Biochemist: A phenylalanine on a strand of translation initiation factor IF-3, from the Parcubacteria group, lies beneath both helices of a 73-residue minibinder.

The target is: MQRRYHKPKPLKEVVKELRVNQKITAPEVRLIDSLGNNIGVVSLASALQSAADAELDLIEVFPLASPPVVKIMDYGQYKYELEKQGRKNKAHQKVSELKSVRLSFRIKGQDLETKKKQAAEFLAAGHKVKIEIILKGREKAHKDLAVNNLKAFINALGANLKIIQPVTCLGGQITAIVCQ

The starting binder is: HEEGEEEEGEEEQERERRRQREYLRQMNYLEPQLYFLPKFYRESGGESPENRELYGELAAKIRRRMRELRRQQ

Predicted starting complex, target first:
């Protein structure tokens, strides 16, 4: 996770940024000059020289093309547009995660309502929710009660949930996975 | 063992987090391309058959890749 106190930038360990100048590795590229003219397929060396002649940078703007498309443009302008796009994209990205909500065997009252609220918030945000009861000691003799408690918890969350994983007993752990 | 059960649950959640990070990595690689496409097309004048075909094929390829990633999530 990025540090909390600075602006989000693309996740550096999982983000592959577009290649610039010497980072471009394709031996041939389709060159678009600074004015937007499609020069055609040229060697990487020729494209780099053309960018240098224009006192600009060479940016691999469409790496999925064959050959990759590169554009001569100012690196500062590229970074500005990328940062602006990154802010918009983070606002629109909705990533589904698997969230866990753990219940004690005899959960009740306010603790139960807190867990219901937590699970409901995860579901409303579009996440999958793993609901689990971990049985300890003598509680392991009461698997049927724990199964019923987990089913009751799921029913309280809403009638329209999708069951991704039905209630399952594995050792001392009773689990289910649901989503909206 | 209870410790093993808790570790198994944590490994499952870590695998899900890893899948989400990879999804974001690939989307953050694709979305700038789709963002720049119309800007570069307009800059090129946009009317030559060569440019129309080039930018159209790029847009289709990028959008197809994004749809594939969304289905896998």

What kind of evidence do we have?

Structural biologist: Every structure and outcome here is computed, and none comes from an assay. Each trial makes swaps in the current lead, the best binder so far, and is compared with it.

Biochemist: Is binding enhanced by Glu5Gln, Glu6Gln and Gln33Met?

Structural biologist: No, it is predicted to diminish. In the first helix, Gln5 reaches target Gln173, while position 6 stays unengaged. Met33 keeps glutamine's contacts with target Phe62 and Pro63, so its extra hydrophobicity finds no new partner. Binder Lys61 also loses its hydrogen bond to the target's Leu64 backbone.

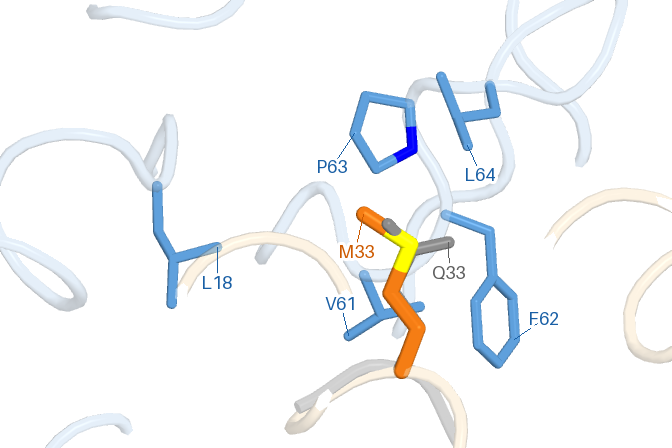
Gln33Met, with the old side chain gray, the new one orange, and target residues including Phe62 and Pro63 blue. Here and below, any dashes link polar atoms that lie close in one sampled model; the text goes by what most predictions agree on, which may be fewer bonds.

Biochemist: How do you rate Arg25Glu with Ile62Thr?

Structural biologist: Harmful to predicted binding, most likely. Position 25 still touches target Val14 with its charge reversed, while the smaller, polar Thr62 in the second helix loses faint contacts with target Phe62 and Leu64. The binder shifts, and that helix releases target Ala65 too.

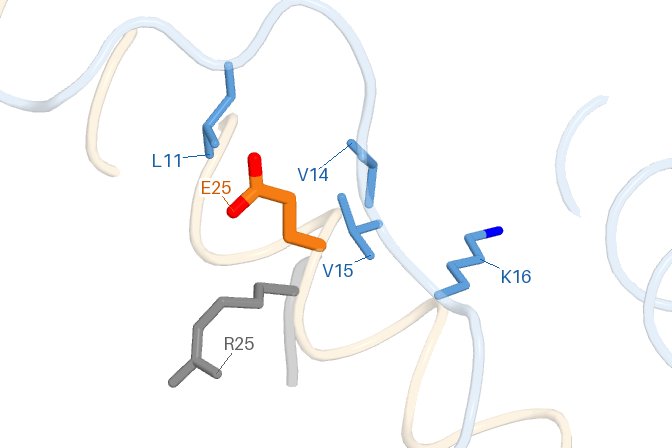
Arg25Glu beside target Leu11, Val14, Val15 and Lys16.

Biochemist: Assume Glu5Tyr, Tyr35Ser and Glu43Phe are introduced. Is binding predicted to drop?

Structural biologist: Yes, sharply, and the variant cannot be placed reliably. In the current lead, Tyr35 hydrogen-bonds to target Glu81 and Glu43 pairs with target Lys71. Serine is probably too short for the first job, and phenylalanine lacks the charge for the second.

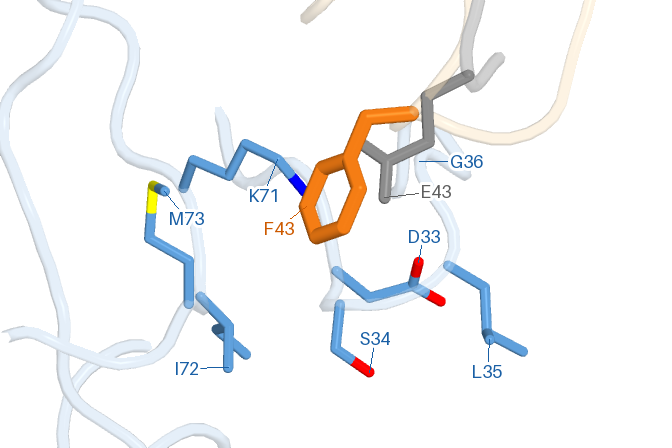
Glu43Phe laid onto the earlier design's pose, near target Leu35, Gly36 and Lys71.

Biochemist: Are Pro32Thr and Leu37Ile tolerated without loss of affinity?

Structural biologist: Yes, and predicted affinity even improves greatly, making this the current lead. Thr32 keeps proline's contact with target Leu82, adds target Gln85 and hydrogen-bonds to target Asn89. Removing a proline may also relax the first helix. Ile37 rests on target Phe62 as leucine does. The binder shifts, bringing its Glu16 to target Lys128, and neither swap can take sole credit.

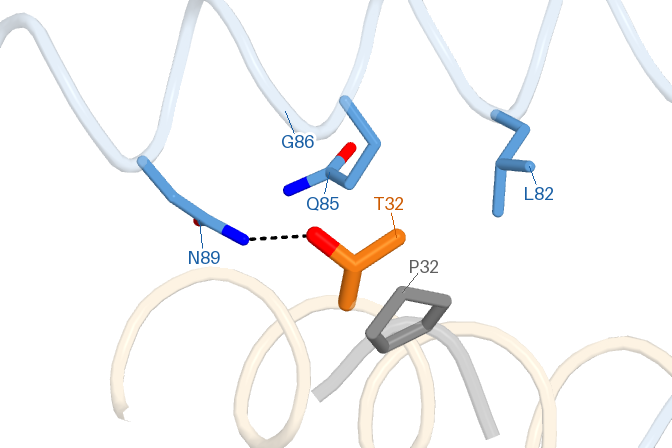
Pro32Thr with target Leu82, Gln85, Gly86 and Asn89.

Biochemist: Do Glu5Met, Glu31Val and Lys39Tyr compromise binding relative to the current lead?

Structural biologist: Yes, severely, according to the prediction. Tyr39 still touches target Glu81 but cannot replace lysine's salt bridge, a plausible cost. Val31 settles against target Asn89, Met5 has no lasting partner, and binder Glu12 loses its pairing with target Lys130.

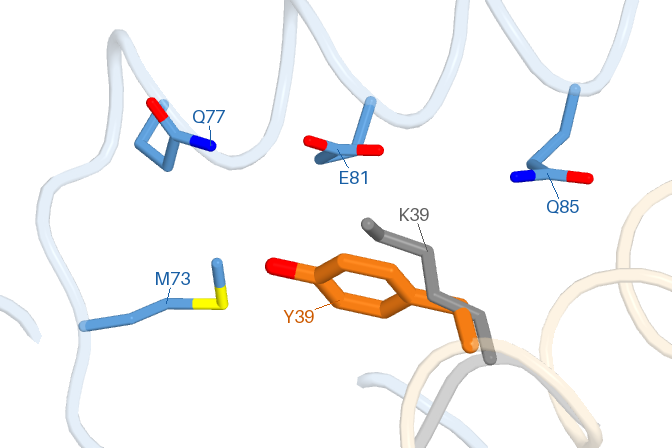
Lys39Tyr near target Glu81 and Gln85, with the old binder laid onto the new pose.

Biochemist: Do Glu50Gln and Leu54Phe enhance binding?

Structural biologist: No, modelled binding is essentially unaltered. In the second helix, Gln50 loses a faint touch on target Asn38, while the larger Phe54 keeps target Arg30 and adds Val69. Binder Phe40 slips off target Met73 and Tyr78, perhaps offsetting that gain.

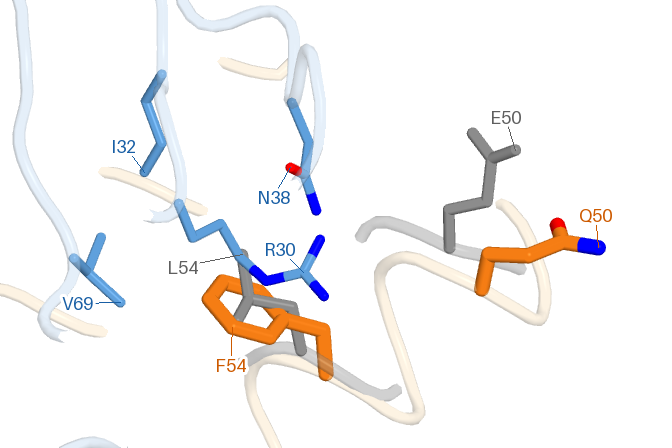
Leu54Phe and Glu50Gln with target Arg30, Asn38 and Val69.

Biochemist: Rate Arg15Phe with Arg19Phe.

Structural biologist: Most likely neutral for predicted binding. Position 15 trades target Tyr5 for Lys7 and Pro8. Phe19 stays against target Pro8 and Leu11, shedding both a hydrogen bond to the target's Lys9 backbone and a like charge near target Lys128. Those effects may cancel.

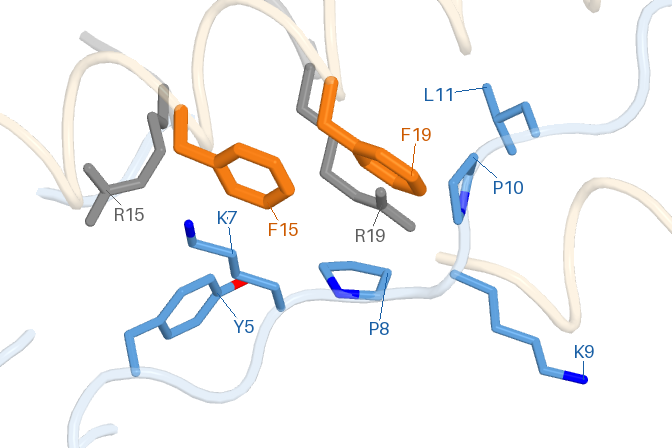
Arg19Phe and Arg15Phe along target Tyr5, Lys7, Pro8 and Leu11.

Biochemist: Suppose we introduce Asn28Gly and Phe40Val. Does binding drop?

Structural biologist: Yes, it is predicted to drop steeply. The Phe40 ring spans target Val61, Phe62, Lys71, Met73 and Tyr78, of which valine reaches only Phe62. Gly28 loses asparagine's hydrogen bond to the target's Gly86 backbone and may loosen the helix. The binder also shifts.

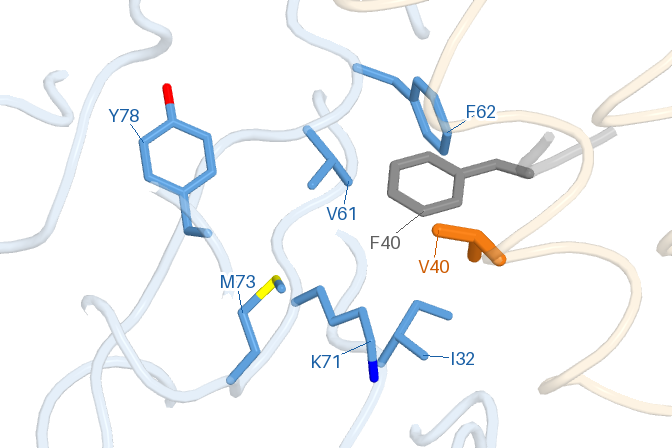
Phe40Val among target Val61, Phe62, Lys71, Met73 and Tyr78.

Biochemist: Are Glu5Tyr and Met27Tyr tolerated?

Structural biologist: Yes, with computed affinity about unchanged. Tyr5 lies more fully against target Gln173, while Tyr27 only grazes target Gln93, like methionine. Binder Glu43 loses its salt bridge to target Lys71, so that pairing may be dispensable.

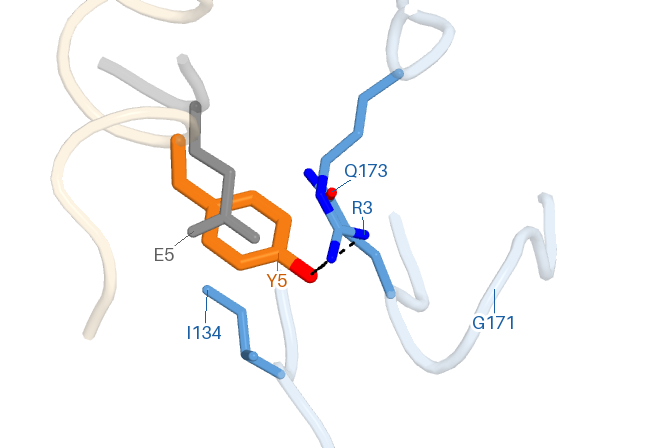
Glu5Tyr near target Ile134, Gly171 and Gln173.

Biochemist: Do Gln20Ile and Phe40Tyr compromise binding?

Structural biologist: Yes, they are predicted to compromise it. Ile20 only brushes target Ser96, where glutamine sits closely. Tyr40 keeps target Val61, Phe62 and Lys71 but loses Met73 and Tyr78. Its hydroxyl may suit this largely nonpolar patch poorly, although either swap could be responsible.

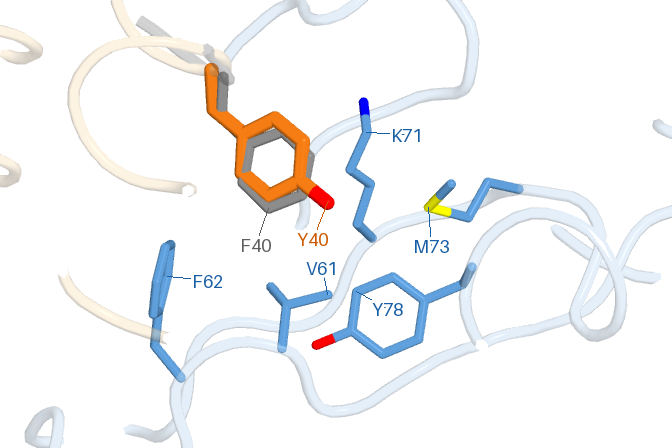
Phe40Tyr with target Val61, Phe62, Lys71, Met73 and Tyr78.

Biochemist: Is binding enhanced by Gln13Glu, Arg15Glu and Gln26Leu?

Structural biologist: No, it is predicted to be much the same. Binder Glu13 preserves the hydrogen bond to target Ser100, and position 15 leaves target Tyr5. Leu26 gains target Leu11 but cannot hydrogen-bond to the target's Val14 backbone. A new salt bridge from binder Arg65 to target Glu13 may replace the one binder Arg25 loses.

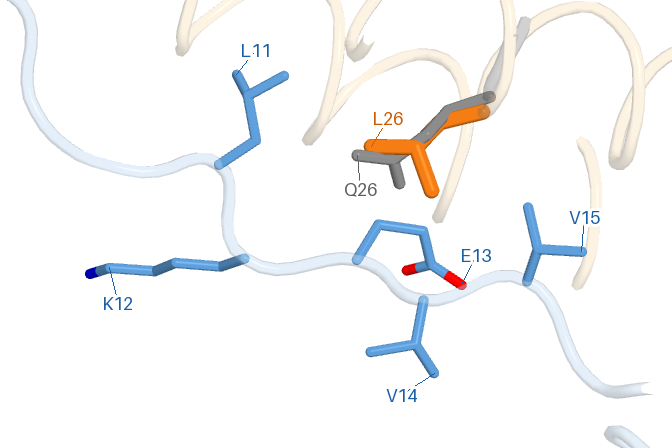
Gln26Leu beside target Leu11, Glu13 and Val14.

Biochemist: How do Lys39Arg and Arg65Met rate?

Structural biologist: Neutral, most likely, on the prediction. Arg39 preserves the salt bridge to target Glu81, suggesting that either positive side chain serves. Met65 nestles against target Val14 and Leu64, where arginine only skims the valine, without evident benefit.

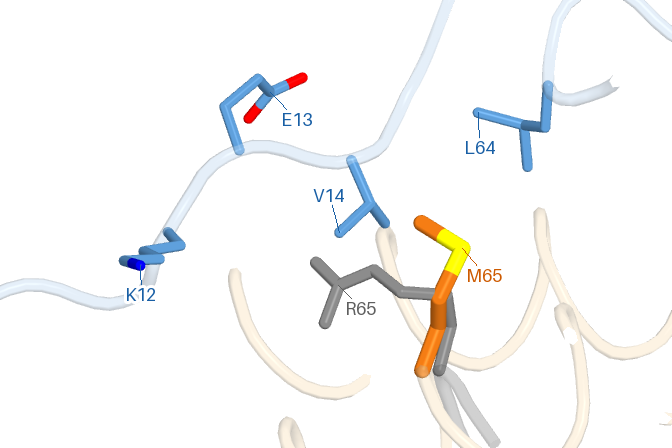
Arg65Met near target Val14 and Leu64.

Biochemist: Assume Gln13Glu, Glu50Ser and Lys61Leu go in. Is binding predicted to drop?

Structural biologist: No, it's predicted to rise, and this becomes the current lead. Small Ser50 hydrogen-bonds to target Asn38, which glutamate hardly reaches. Leu61 turns lysine's glancing contact into nonpolar packing against target Leu64 and Ala65. Binder Glu13 keeps target Ser100 and adds Leu98. Since Gln13Glu also appears in a neutral trial, the second-helix swaps may matter more, but none is isolated.

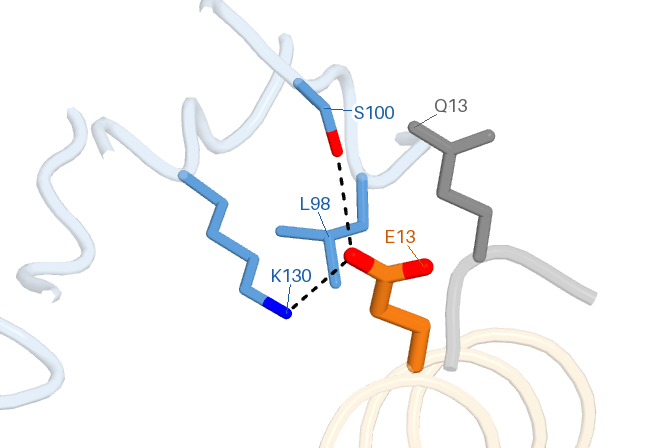
Gln13Glu with target Leu98, Ser100 and Lys130.

Biochemist: Are Phe36Ile, Phe40Val and Gln72Arg tolerated without loss of affinity?

Structural biologist: No, much predicted affinity is lost. Val40 again misses target Val61, Met73 and Tyr78, while Ile36 exchanges target Glu81 for Phe62. These smaller, branched side chains probably cover less surface than the rings. Arg72 also loses glutamine's hold on target Leu11 and Lys12.

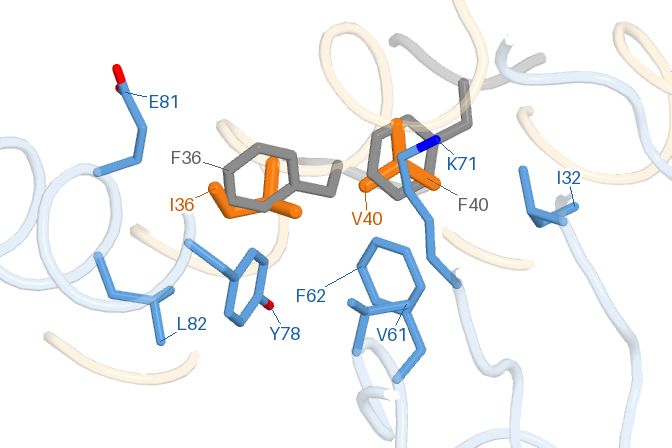
Phe40Val and Phe36Ile among target Phe62, Lys71, Tyr78 and Leu82.

Biochemist: Do Gln26Lys, Asn28Tyr and Phe36Trp compromise binding?

Structural biologist: Yes, modelled binding suffers. Lys26 abandons target Glu13, Val14 and Val15. Tyr28 trades the hydrogen bond to the target's Gly86 backbone for contacts with target Pro10 and Asn89, and Trp36 gains target Met73 but loses Leu82. The binder shifts, possibly to accommodate the added bulk.

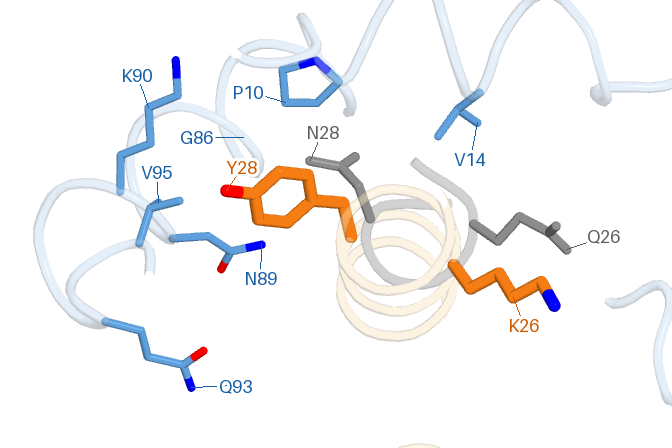
Asn28Tyr and Gln26Lys with target Pro10, Val14, Gly86 and Asn89.

Biochemist: Do Tyr35His, Phe40Glu and Glu43Thr enhance binding?

Structural biologist: No, predicted binding is greatly diminished. His35 stays on target Gln85 and adds a hydrogen bond, but Glu40 keeps none of the ring's contacts, and Thr43 loses the salt bridge to target Lys71. A carboxylate is probably costly to bury where phenylalanine sits.

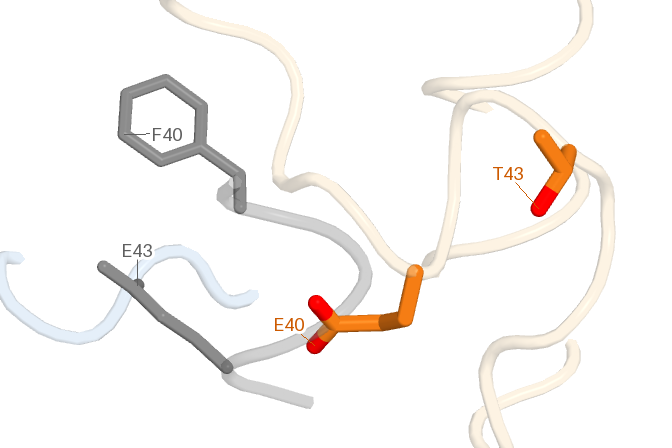
Phe40Glu and Glu43Thr, with the old binder laid onto the new pose and no target residue close enough to draw.

Biochemist: Rate Glu16Asp, Glu22Phe and Gln72Glu.

Structural biologist: The expected effect is neutral. The shorter Asp16 still pairs with target Lys128 and adds a hydrogen bond to the target's Leu98 backbone. Phe22 removes a negative charge near target Glu13. Glu72 loses the hydrogen bond to the target's Lys12 backbone, perhaps balancing those gains.

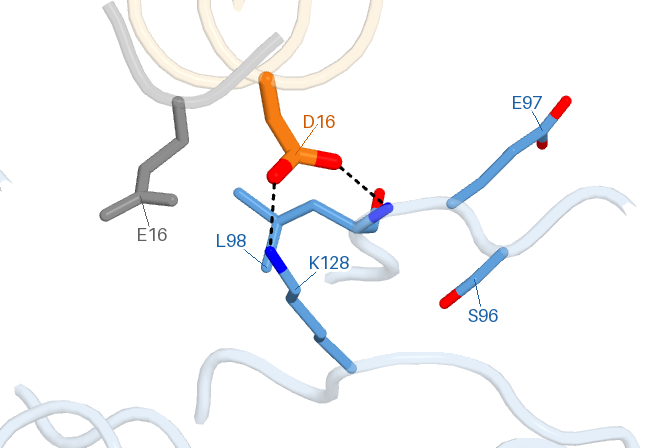
Glu16Asp beside target Leu98 and Lys128.

Biochemist: With Glu5Pro, Arg19Met and Arg65Lys introduced, would binding drop?

Structural biologist: No, it is predicted to stay level. Position 5 remains marginal. Met19 keeps target Leu11 but releases Pro8 and Lys9, and Lys65 eases off target Leu64. The contacts don't explain why these losses cost so little.

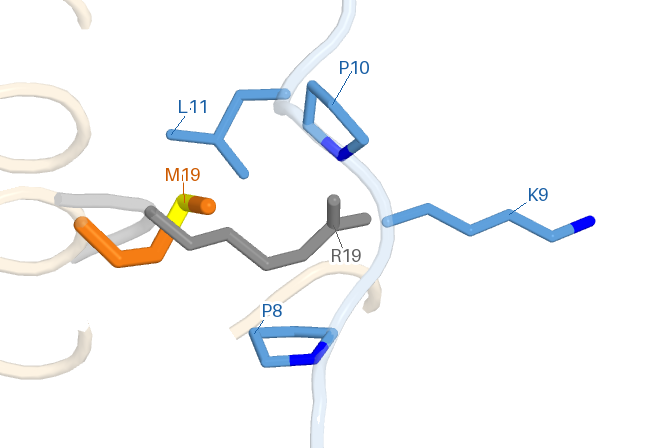
Arg19Met along target Pro8, Lys9, Pro10 and Leu11.

Biochemist: Which design ranks best overall?

Structural biologist: The one carrying Pro32Thr, Leu37Ile, Gln13Glu, Glu50Ser and Lys61Leu. It is predicted to bind far better than the start, with a confidently modelled interface.

Its sequence is: HEEGEEEEGEEEEERERRRQREYLRQMNYLETQLYFIPKFYRESGGESPSNRELYGELAALIRRRMRELRRQQ

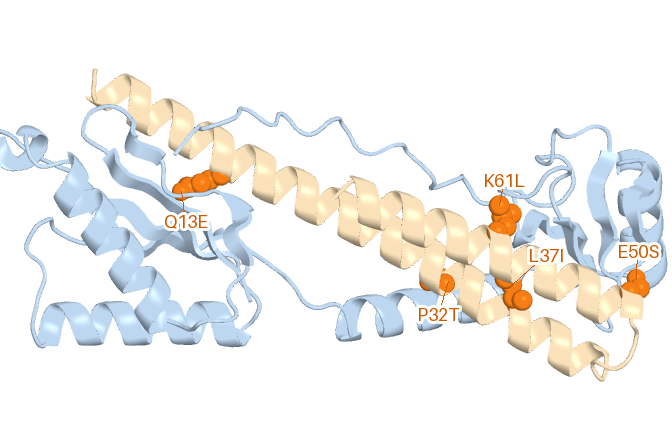
The whole final complex, with the target pale blue, the binder pale orange and side chains that differ from the start as orange spheres.

Biochemist: What does this target want from a binder?

Structural biologist: The predictions favor a nonpolar core, with binder Phe40 spanning the patch around target Phe62, Met73 and Tyr78, flanked by binder Phe36 and Ile37. Around it, they favor hydrogen-bonding side chains at binder Gln26, Asn28 and Thr32, a positive charge at 39 facing target Glu81, and an acid at 16 facing target Lys128. On the second helix, they favor small, polar Ser50 and hydrophobic Leu61.

Binder positions 15, 19, 27 and 65 appear permissive. The swaps to avoid are those that shrink Phe40 or make it polar, resize Phe36, remove the charge at 39 or replace Asn28 with glycine or a large ring. Because swaps always come in groups, each of these preferences remains an inference.